Q: The target is type III pantothenate kinase (coaX) from Pseudoalteromonas translucida: MKLLIDVGNTSLKAKLWQNEQVQACDLNNLPWHAITHVIYACVGRSELLNAILAQAAFNSISCFEAKVTKTLGGLTCAYEHFNNLGIDRWLALIASFTLYPNKACIVVDAGTATTIDVLNCDGQHLGGWILPGLDLMTRSLTQNTQRVFDDENTPFTNQLGINTPNGLKNGALVATIGAINQAKPYLNDKNTQIIFAGGYGSLLQQQFKESIFDPMLVIKGLNYWYELDENSNKL

The starting antibody Fv is: VH: EVQLVQSGAEVKKPGSSVKVSCKASGGTFSSYAISWVRQAPGQGLEWMGVIIPIFGTANYAQKFQGRVTITADESTSTAYMELSSLRSEDTAVYYCARDYYDWSGYYFDYWGQGTLVTVSS VL: NFMLTQPHSVSESPGKTVTISCTRSSGSIASNYVQWYQQRPGSAPTTVIYEDNQRPSGVPDRFSGSIDSSSNSASLTISGLKTEDEADYYCQSYDSSNHYVVFGGGTKLTVL

The predicted pose of the binder on its target:
Amino acid sequence: MKLLIDVGNTSLKAKLWQNEQVQACDLNNLPWHAITHVIYACVGRSELLNAILAQAAFNSISCFEAKVTKTLGGLTCAYEHFNNLGIDRWLALIASFTLYPNKACIVVDAGTATTIDVLNCDGQHLGGWILPGLDLMTRSLTQNTQRVFDDENTPFTNQLGINTPNGLKNGALVATIGAINQAKPYLNDKNTQIIFAGGYGSLLQQQFKESIFDPMLVIKGLNYWYELDENSNKL
Amino acid sequence: EVQLVQSGAEVKKPGSSVKVSCKASGGTFSSYAISWVRQAPGQGLEWMGVIIPIFGTANYAQKFQGRVTITADESTSTAYMELSSLRSEDTAVYYCARDYYDWSGYYFDYWGQGTLVTVSS
Amino acid sequence: NFMLTQPHSVSESPGKTVTISCTRSSGSIASNYVQWYQQRPGSAPTTVIYEDNQRPSGVPDRFSGSIDSSSNSASLTISGLKTEDEADYYCQSYDSSNHYVVFGGGTKLTVL
Repeated sequence: MKLLIDVGNTSLKAKLWQNEQVQACDLNNLPWHAITHVIYACVGRSELLNAILAQAAFNSISCFEAKVTKTLGGLTCAYEHFNNLGIDRWLALIASFTLYPNKACIVVDAGTATTIDVLNCDGQHLGGWILPGLDLMTRSLTQNTQRVFDDENTPFTNQLGINTPNGLKNGALVATIGAINQAKPYLNDKNTQIIFAGGYGSLLQQQFKESIFDPMLVIKGLNYWYELDENSNKL
Repeated sequence: EVQLVQSGAEVKKPGSSVKVSCKASGGTFSSYAISWVRQAPGQGLEWMGVIIPIFGTANYAQKFQGRVTITADESTSTAYMELSSLRSEDTAVYYCARDYYDWSGYYFDYWGQGTLVTVSS
Repeated sequence: NFMLTQPHSVSESPGKTVTISCTRSSGSIASNYVQWYQQRPGSAPTTVIYEDNQRPSGVPDRFSGSIDSSSNSASLTISGLKTEDEADYYCQSYDSSNHYVVFGGGTKLTVL
């Protein structure tokens, strides 16, 4: 059983991996006697992560931090300076590459930022875009203009707005959909899989026929990163 | 082919609430605007507010803000208008109407049959 | 907020032509489309003109709509009047600045 930990800017997510599946865990009652590995990604400092790693060391459990590399297995990073790619984006690409072998993918993580990454069927990451997330798009206008206001209860839809909150929310969604659609020509492939993750991933997935929403994409990427990295170290 | 069928007439006491339903058939429900318009006896048409069901939120005429709630149920293709703190001047026929141009709000192409609400002591 | 002002009543003889005016109190009448509704006693309104001058299918061509920017008004014109045209007529526009629908006060047409 592996413990998988994703530390973002504002939260820590932890899951167990067993039998090729993600399982829930309770951080206050981790099954240390059954955990064989701790695999983690971290974008900053986390006191909670440090406590978990210390407890793992007390139980003689090895810990591995995921890193971006130029290549991993058959996957190649587009960035010349590959360390400049966010680890979450790399893990999402690893998961997409592993889960959808020989498929072109558009990988969309709709969190605080919306990231769009393009992966061809040969495992080459072609690059991507970073956009403000849906909430950040709306807040940027409400904080920086006097006549634009928001209503927390107004949903994001793809319709034209007939009031200010609808115009704001729907404009953000339509802009995001437009960016995703602009990624399609880079692949020139009828059999492209669009994969959504993040807090707004389900909302965006509803706008694209035959797309996938996977809220565990980055966590799965941690496990596949370890498996691919372990194989590279066998020799 | 589009039809809007409203709930039956109601008699209410002052201070109570009324909820009128408007069931749509023969078209797409979620993407069209549904407005509520009332007409007091011998008076003209008065717009109360609008909902687009896919948005789940409504916009209200200022006169009714705080007393009217407009909702929609996509699963039943039904819009609702609830008017609270009823007064005798709220006695009127209440109509639902659909906007022909999905997002413009400019043209009511289908009207419900109307629902008479009588407020009397 | 703007108002749409209509005459309270108009009358004319069968076979003649009547024009019902709809004057906008502030802002331009041309800024938003004007619709016209006919309401017979005891019935729901029906559309006779939409988008200033367009007729829905089934509305006779003796009904016409126009816009006069100089008087800031819309007009419904009914030619060849029939007794069945006796009804209340409402103009309607949209206040895009305040996001609400505006109706005129209505005009009672009597065919004598």

Where is the site?

A: It centres on a helical stretch of the target from E47 to N59, with L30, W32, Y40 and S60 among its neighbours. All structures and effects discussed here are a model's predictions, plausible but never measured. Binder residues carry HC or LC for the heavy or light chain, each numbered sequentially; unprefixed residues are the target's.

Q: What does the first candidate, HC F55→W/LC Y94→M, do?

A: The starting design has no reliable pose, so neither old residue has contacts to report. Predicted affinity stays equally poor, and the placement remains uncertain.

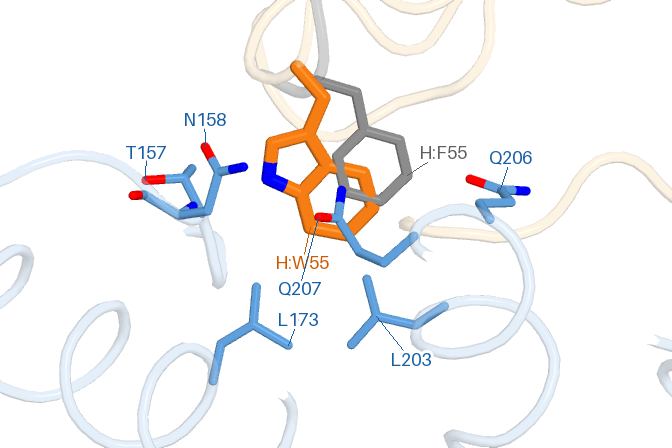
HC F55→W near target L173 and L203, with the old binder overlaid on the new pose, the old side chain gray, the new orange and target residues blue. Each close-up shows one of several predicted models, with close polar atoms joined by dashes; the text counts only contacts that most of the models share.

Q: And HC S30→I/W103→S/F108→L?

A: Computed binding is no better. These mutations in CDR-H1 and CDR-H3 leave the antibody without a settled position.

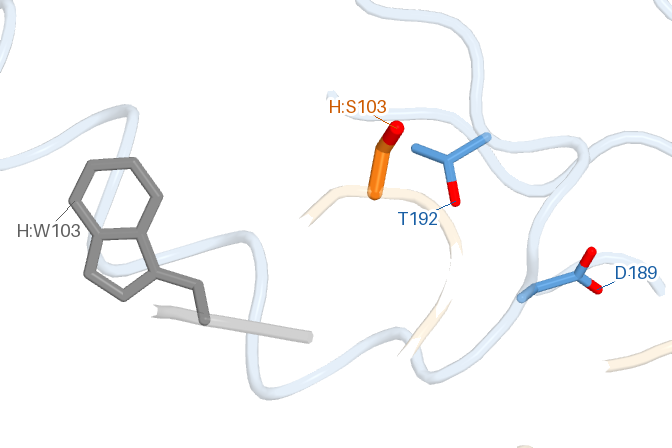
HC W103→S near target D189 and T192, with the old binder overlaid on the new pose.

Q: What about HC V50→I/W103→S/F108→L?

A: Again, predicted affinity is unchanged. Pairing the same CDR-H3 mutations with a slightly larger CDR-H2 residue yields no dependable contacts, so the starting design stays.

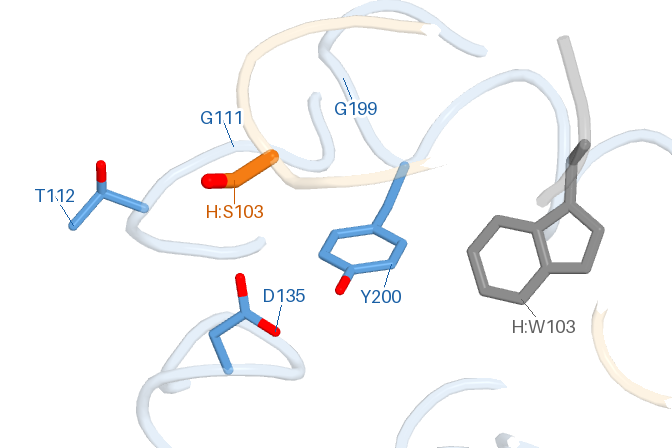
HC W103→S near target T112, D135 and Y200, with the old binder overlaid on the new pose.

Q: How does HC W103→F/S104→R fare?

A: Predicted affinity increases sharply, making this the best design so far. A pose emerges with HC F103 against L53, while HC R104 has no steady partner. The smaller ring may fit that hydrophobic spot better, but neither mutation is tested alone.

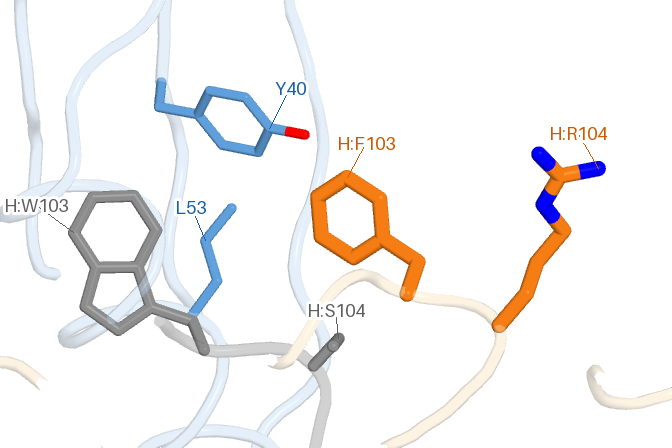
HC W103→F/S104→R near target Y40 and L53, with the old binder overlaid on the new pose.

Q: From there, what about HC Y100→R/F103→S/R104→S?

A: HC Y100 hydrogen-bonds to R45, HC F103 rests on L53, and HC R104 has no lasting contact. Replacing them is predicted to be very damaging, and the pose becomes uncertain. Losing the ring on L53, or putting a positive charge near R45, could be responsible.

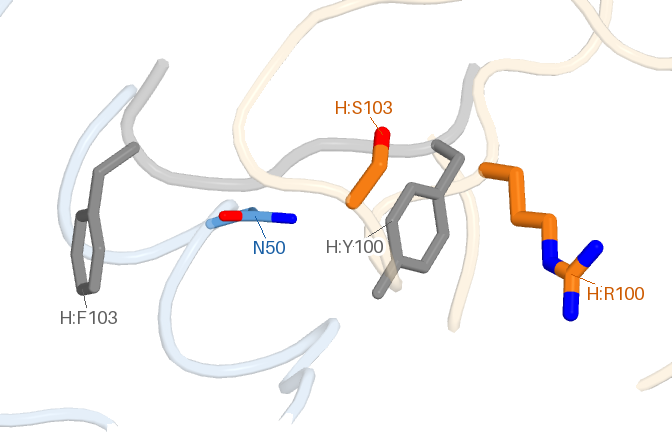
HC Y100→R/F103→S near target N50, with the old binder overlaid on the new pose.

Q: And HC F103→R/R104→S?

A: This also replaces the ring on L53, but keeps HC Y100. Computed binding goes down, and no reliable pose remains. In this version of the loop, arginine may be a poor substitute for hydrophobic packing.

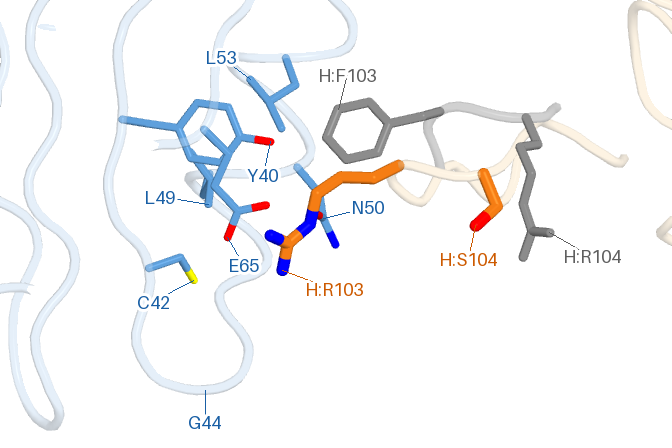
HC F103→R/R104→S near target Y40, L53 and E65.

Q: What happens with HC S31→W/HC F55→L/LC H99→A?

A: HC S31 grazes E47 and A51, and HC F55 nestles against W32, A51, I52 and Q55. LC H99 contacts F58 and hydrogen-bonds to S60 and the A57 backbone. Predicted affinity decreases steeply, and the placement is lost. Trimming two well-connected side chains is a plausible cause, though the bulky tryptophan could contribute.

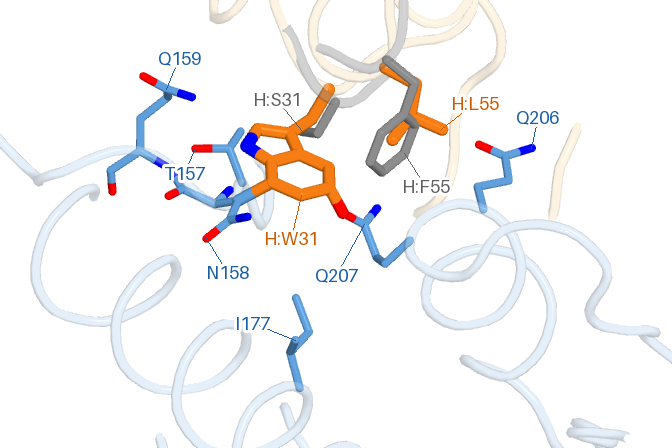
HC S31→W/F55→L near target T157, I177 and Q206, with the old binder overlaid on the new pose.

Q: What of HC D99→G/D102→S/F103→R/R104→S/Y106→F?

A: Of these CDR-H3 residues, only HC F103 and HC Y106 make steady contacts, with L53 and F58 respectively. The set is expected to help greatly and becomes the best design so far. HC F106 keeps the F58 contact, HC S102 brushes N50, and HC R103 just reaches Y40 and E65. Elsewhere, the HC Y101 backbone hydrogen-bonds to N50 and LC Y94 meets F58, while HC Y32 lets go of E47.

Since HC F103→R/R104→S is unfavorable by itself, the other three mutations together make the difference. Removing two acidic side chains and adding a flexible glycine may let the loop settle differently.

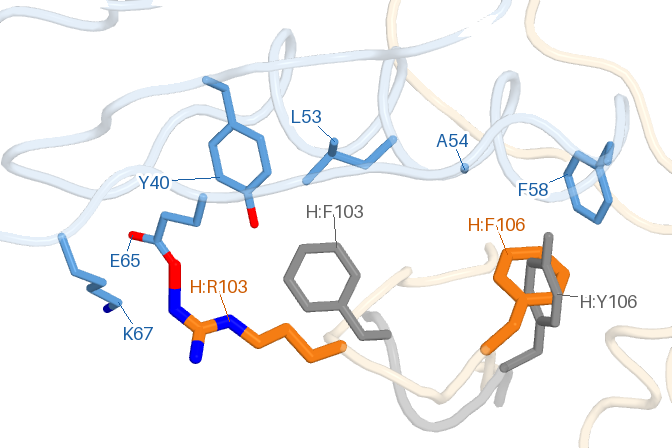
HC F103→R/Y106→F near target Y40, L53, F58 and E65.

Q: On that design, what does HC S30→R do?

A: The serine has no steady contact, and its replacement is predicted to be tolerated, without gain. The arginine skims L48, while HC T28 and HC Y32 form hydrogen bonds to E47. Such bonds may do little more than replace bonds to water. The mutation is not kept.

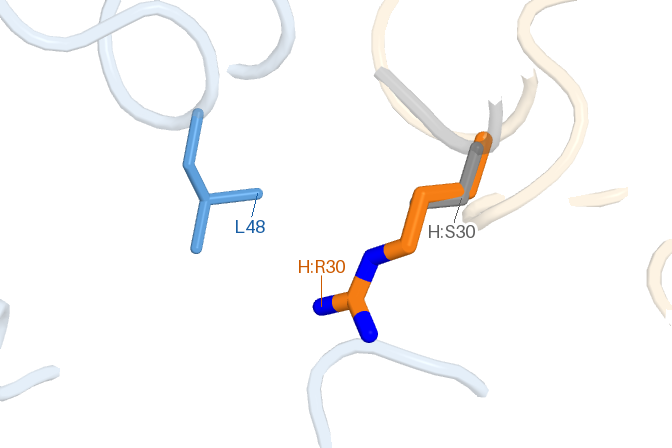
HC S30→R near target L48.

Q: And HC A33→V?

A: The alanine likewise lacks a regular partner. Computed binding holds about level, so the best design so far stands. Valine reaches A54, HC W47 meets F58 and HC T28 hydrogen-bonds to E47; the contacts do not explain the absence of a gain.

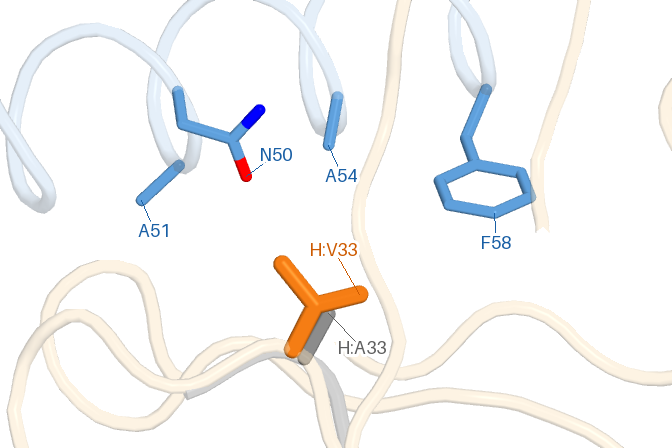
HC A33→V near target A54 and F58.

Q: How about HC I52→L/F55→L?

A: HC I52 lies against A51, A54, Q55 and F58, beside HC F55 on W32, A51, I52 and Q55. The pair is expected to hurt badly, leaving no trustworthy pose. Leucine is also hydrophobic, so shape probably matters here. Both candidates containing HC F55→L fare poorly, but neither isolates it.

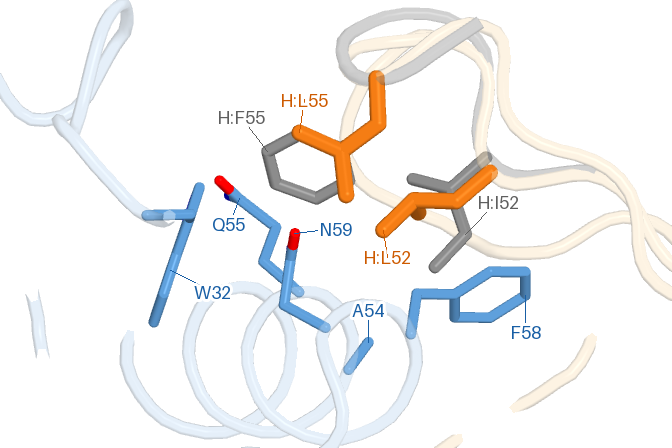
HC I52→L/F55→L near target W32, Q55 and F58, with the old binder overlaid on the new pose.

Q: What comes of HC S31→T/A33→V?

A: HC S31 now rests on E47, while HC A33 has no steady contact. Predicted affinity increases, and this becomes the best design so far. HC T31 spans E47, L48 and A51, and HC V33 meets F58, though the HC Y101 backbone bond to N50 disappears. The added methyl groups may fill space along the helix. Valine alone changes little, which points to threonine or the combination.

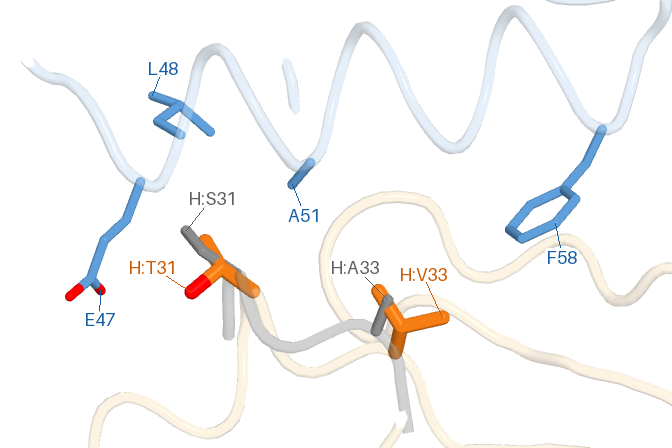
HC S31→T/A33→V near target E47, L48, A51 and F58.

Q: What does HC T31→Y/T57→S do to that design?

A: HC T31 covers E47, L48 and A51, and HC T57 lightly touches Q55. Computed binding hardly moves, so neither mutation is kept. Tyrosine retains E47 and L48, and serine still grazes Q55. HC V33 shifts from F58 to A54, HC I52 loses F58, HC W47 gains it, and HC Y100 meets N50. These exchanges may cancel out.

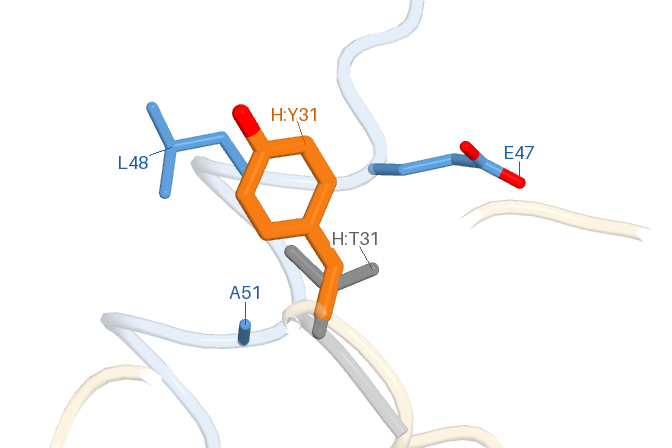
HC T31→Y near target E47, L48 and A51.

Q: And HC T31→N?

A: Replacing that same threonine on E47, L48 and A51 is predicted to be tolerated, with no advantage to carry forward. Asparagine keeps E47 and L48, suggesting that varied side chains can serve here. HC T28 and HC Y32 pick up E47, and HC T57 hydrogen-bonds to Q55. That may offset HC V33 leaving F58 and LC H99 losing its bonds to A57 and S60.

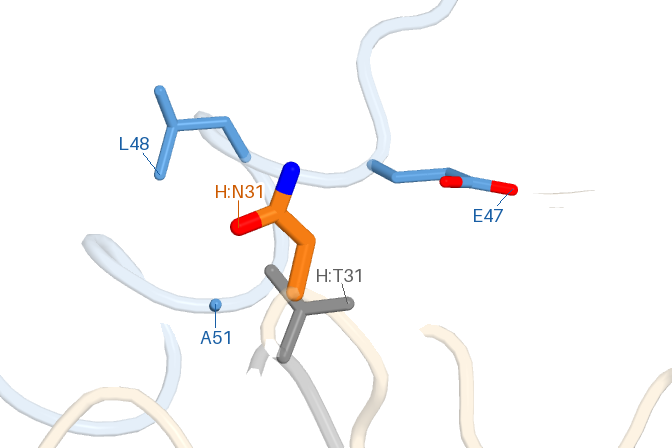
HC T31→N near target E47, L48 and A51.

Q: Which design is best overall?

A: The one carrying HC S31→T/A33→V/D99→G/D102→S/W103→R/Y106→F. Its predicted binding is far better than the start's, with moderate confidence in the interface. Its sequence is: VH: EVQLVQSGAEVKKPGSSVKVSCKASGGTFSTYVISWVRQAPGQGLEWMGVIIPIFGTANYAQKFQGRVTITADESTSTAYMELSSLRSEDTAVYYCARGYYSRSGFYFDYWGQGTLVTVSS VL: NFMLTQPHSVSESPGKTVTISCTRSSGSIASNYVQWYQQRPGSAPTTVIYEDNQRPSGVPDRFSGSIDSSSNSASLTISGLKTEDEADYYCQSYDSSNHYVVFGGGTKLTVL

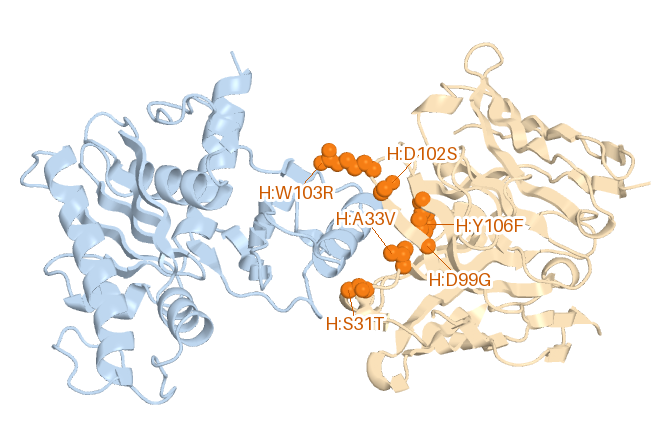
The final complex, with the target pale blue, the binder pale orange and side chains that differ from the start as orange spheres.

Q: What does this target want from a binder?

A: The predictions favor closely fitted hydrophobic side chains along the helix. HC V33, HC V50, HC I52 and HC F106 surround F58, the HC F55 ring covers L30, W32, A51, I52 and Q55, and the HC Y101 ring lies over L53, A54 and A57.

Polar groups complete the modelled interface: HC N59 hydrogen-bonds to the target's Q55, N59 and F58 backbone, LC H99 to S60 and the A57 backbone, and HC R103 to Y40. That arginine is favored in the less acidic CDR-H3 that also carries HC F106. Beside HC V33, threonine, tyrosine or asparagine can serve at HC position 31, each reaching E47 and L48.

The predictions disfavor swapping HC I52 and HC F55 together for leucine, or trimming HC F55 and LC H99 while placing tryptophan at HC position 31. Extra hydrogen bonds to E47 bring no evident computed gain.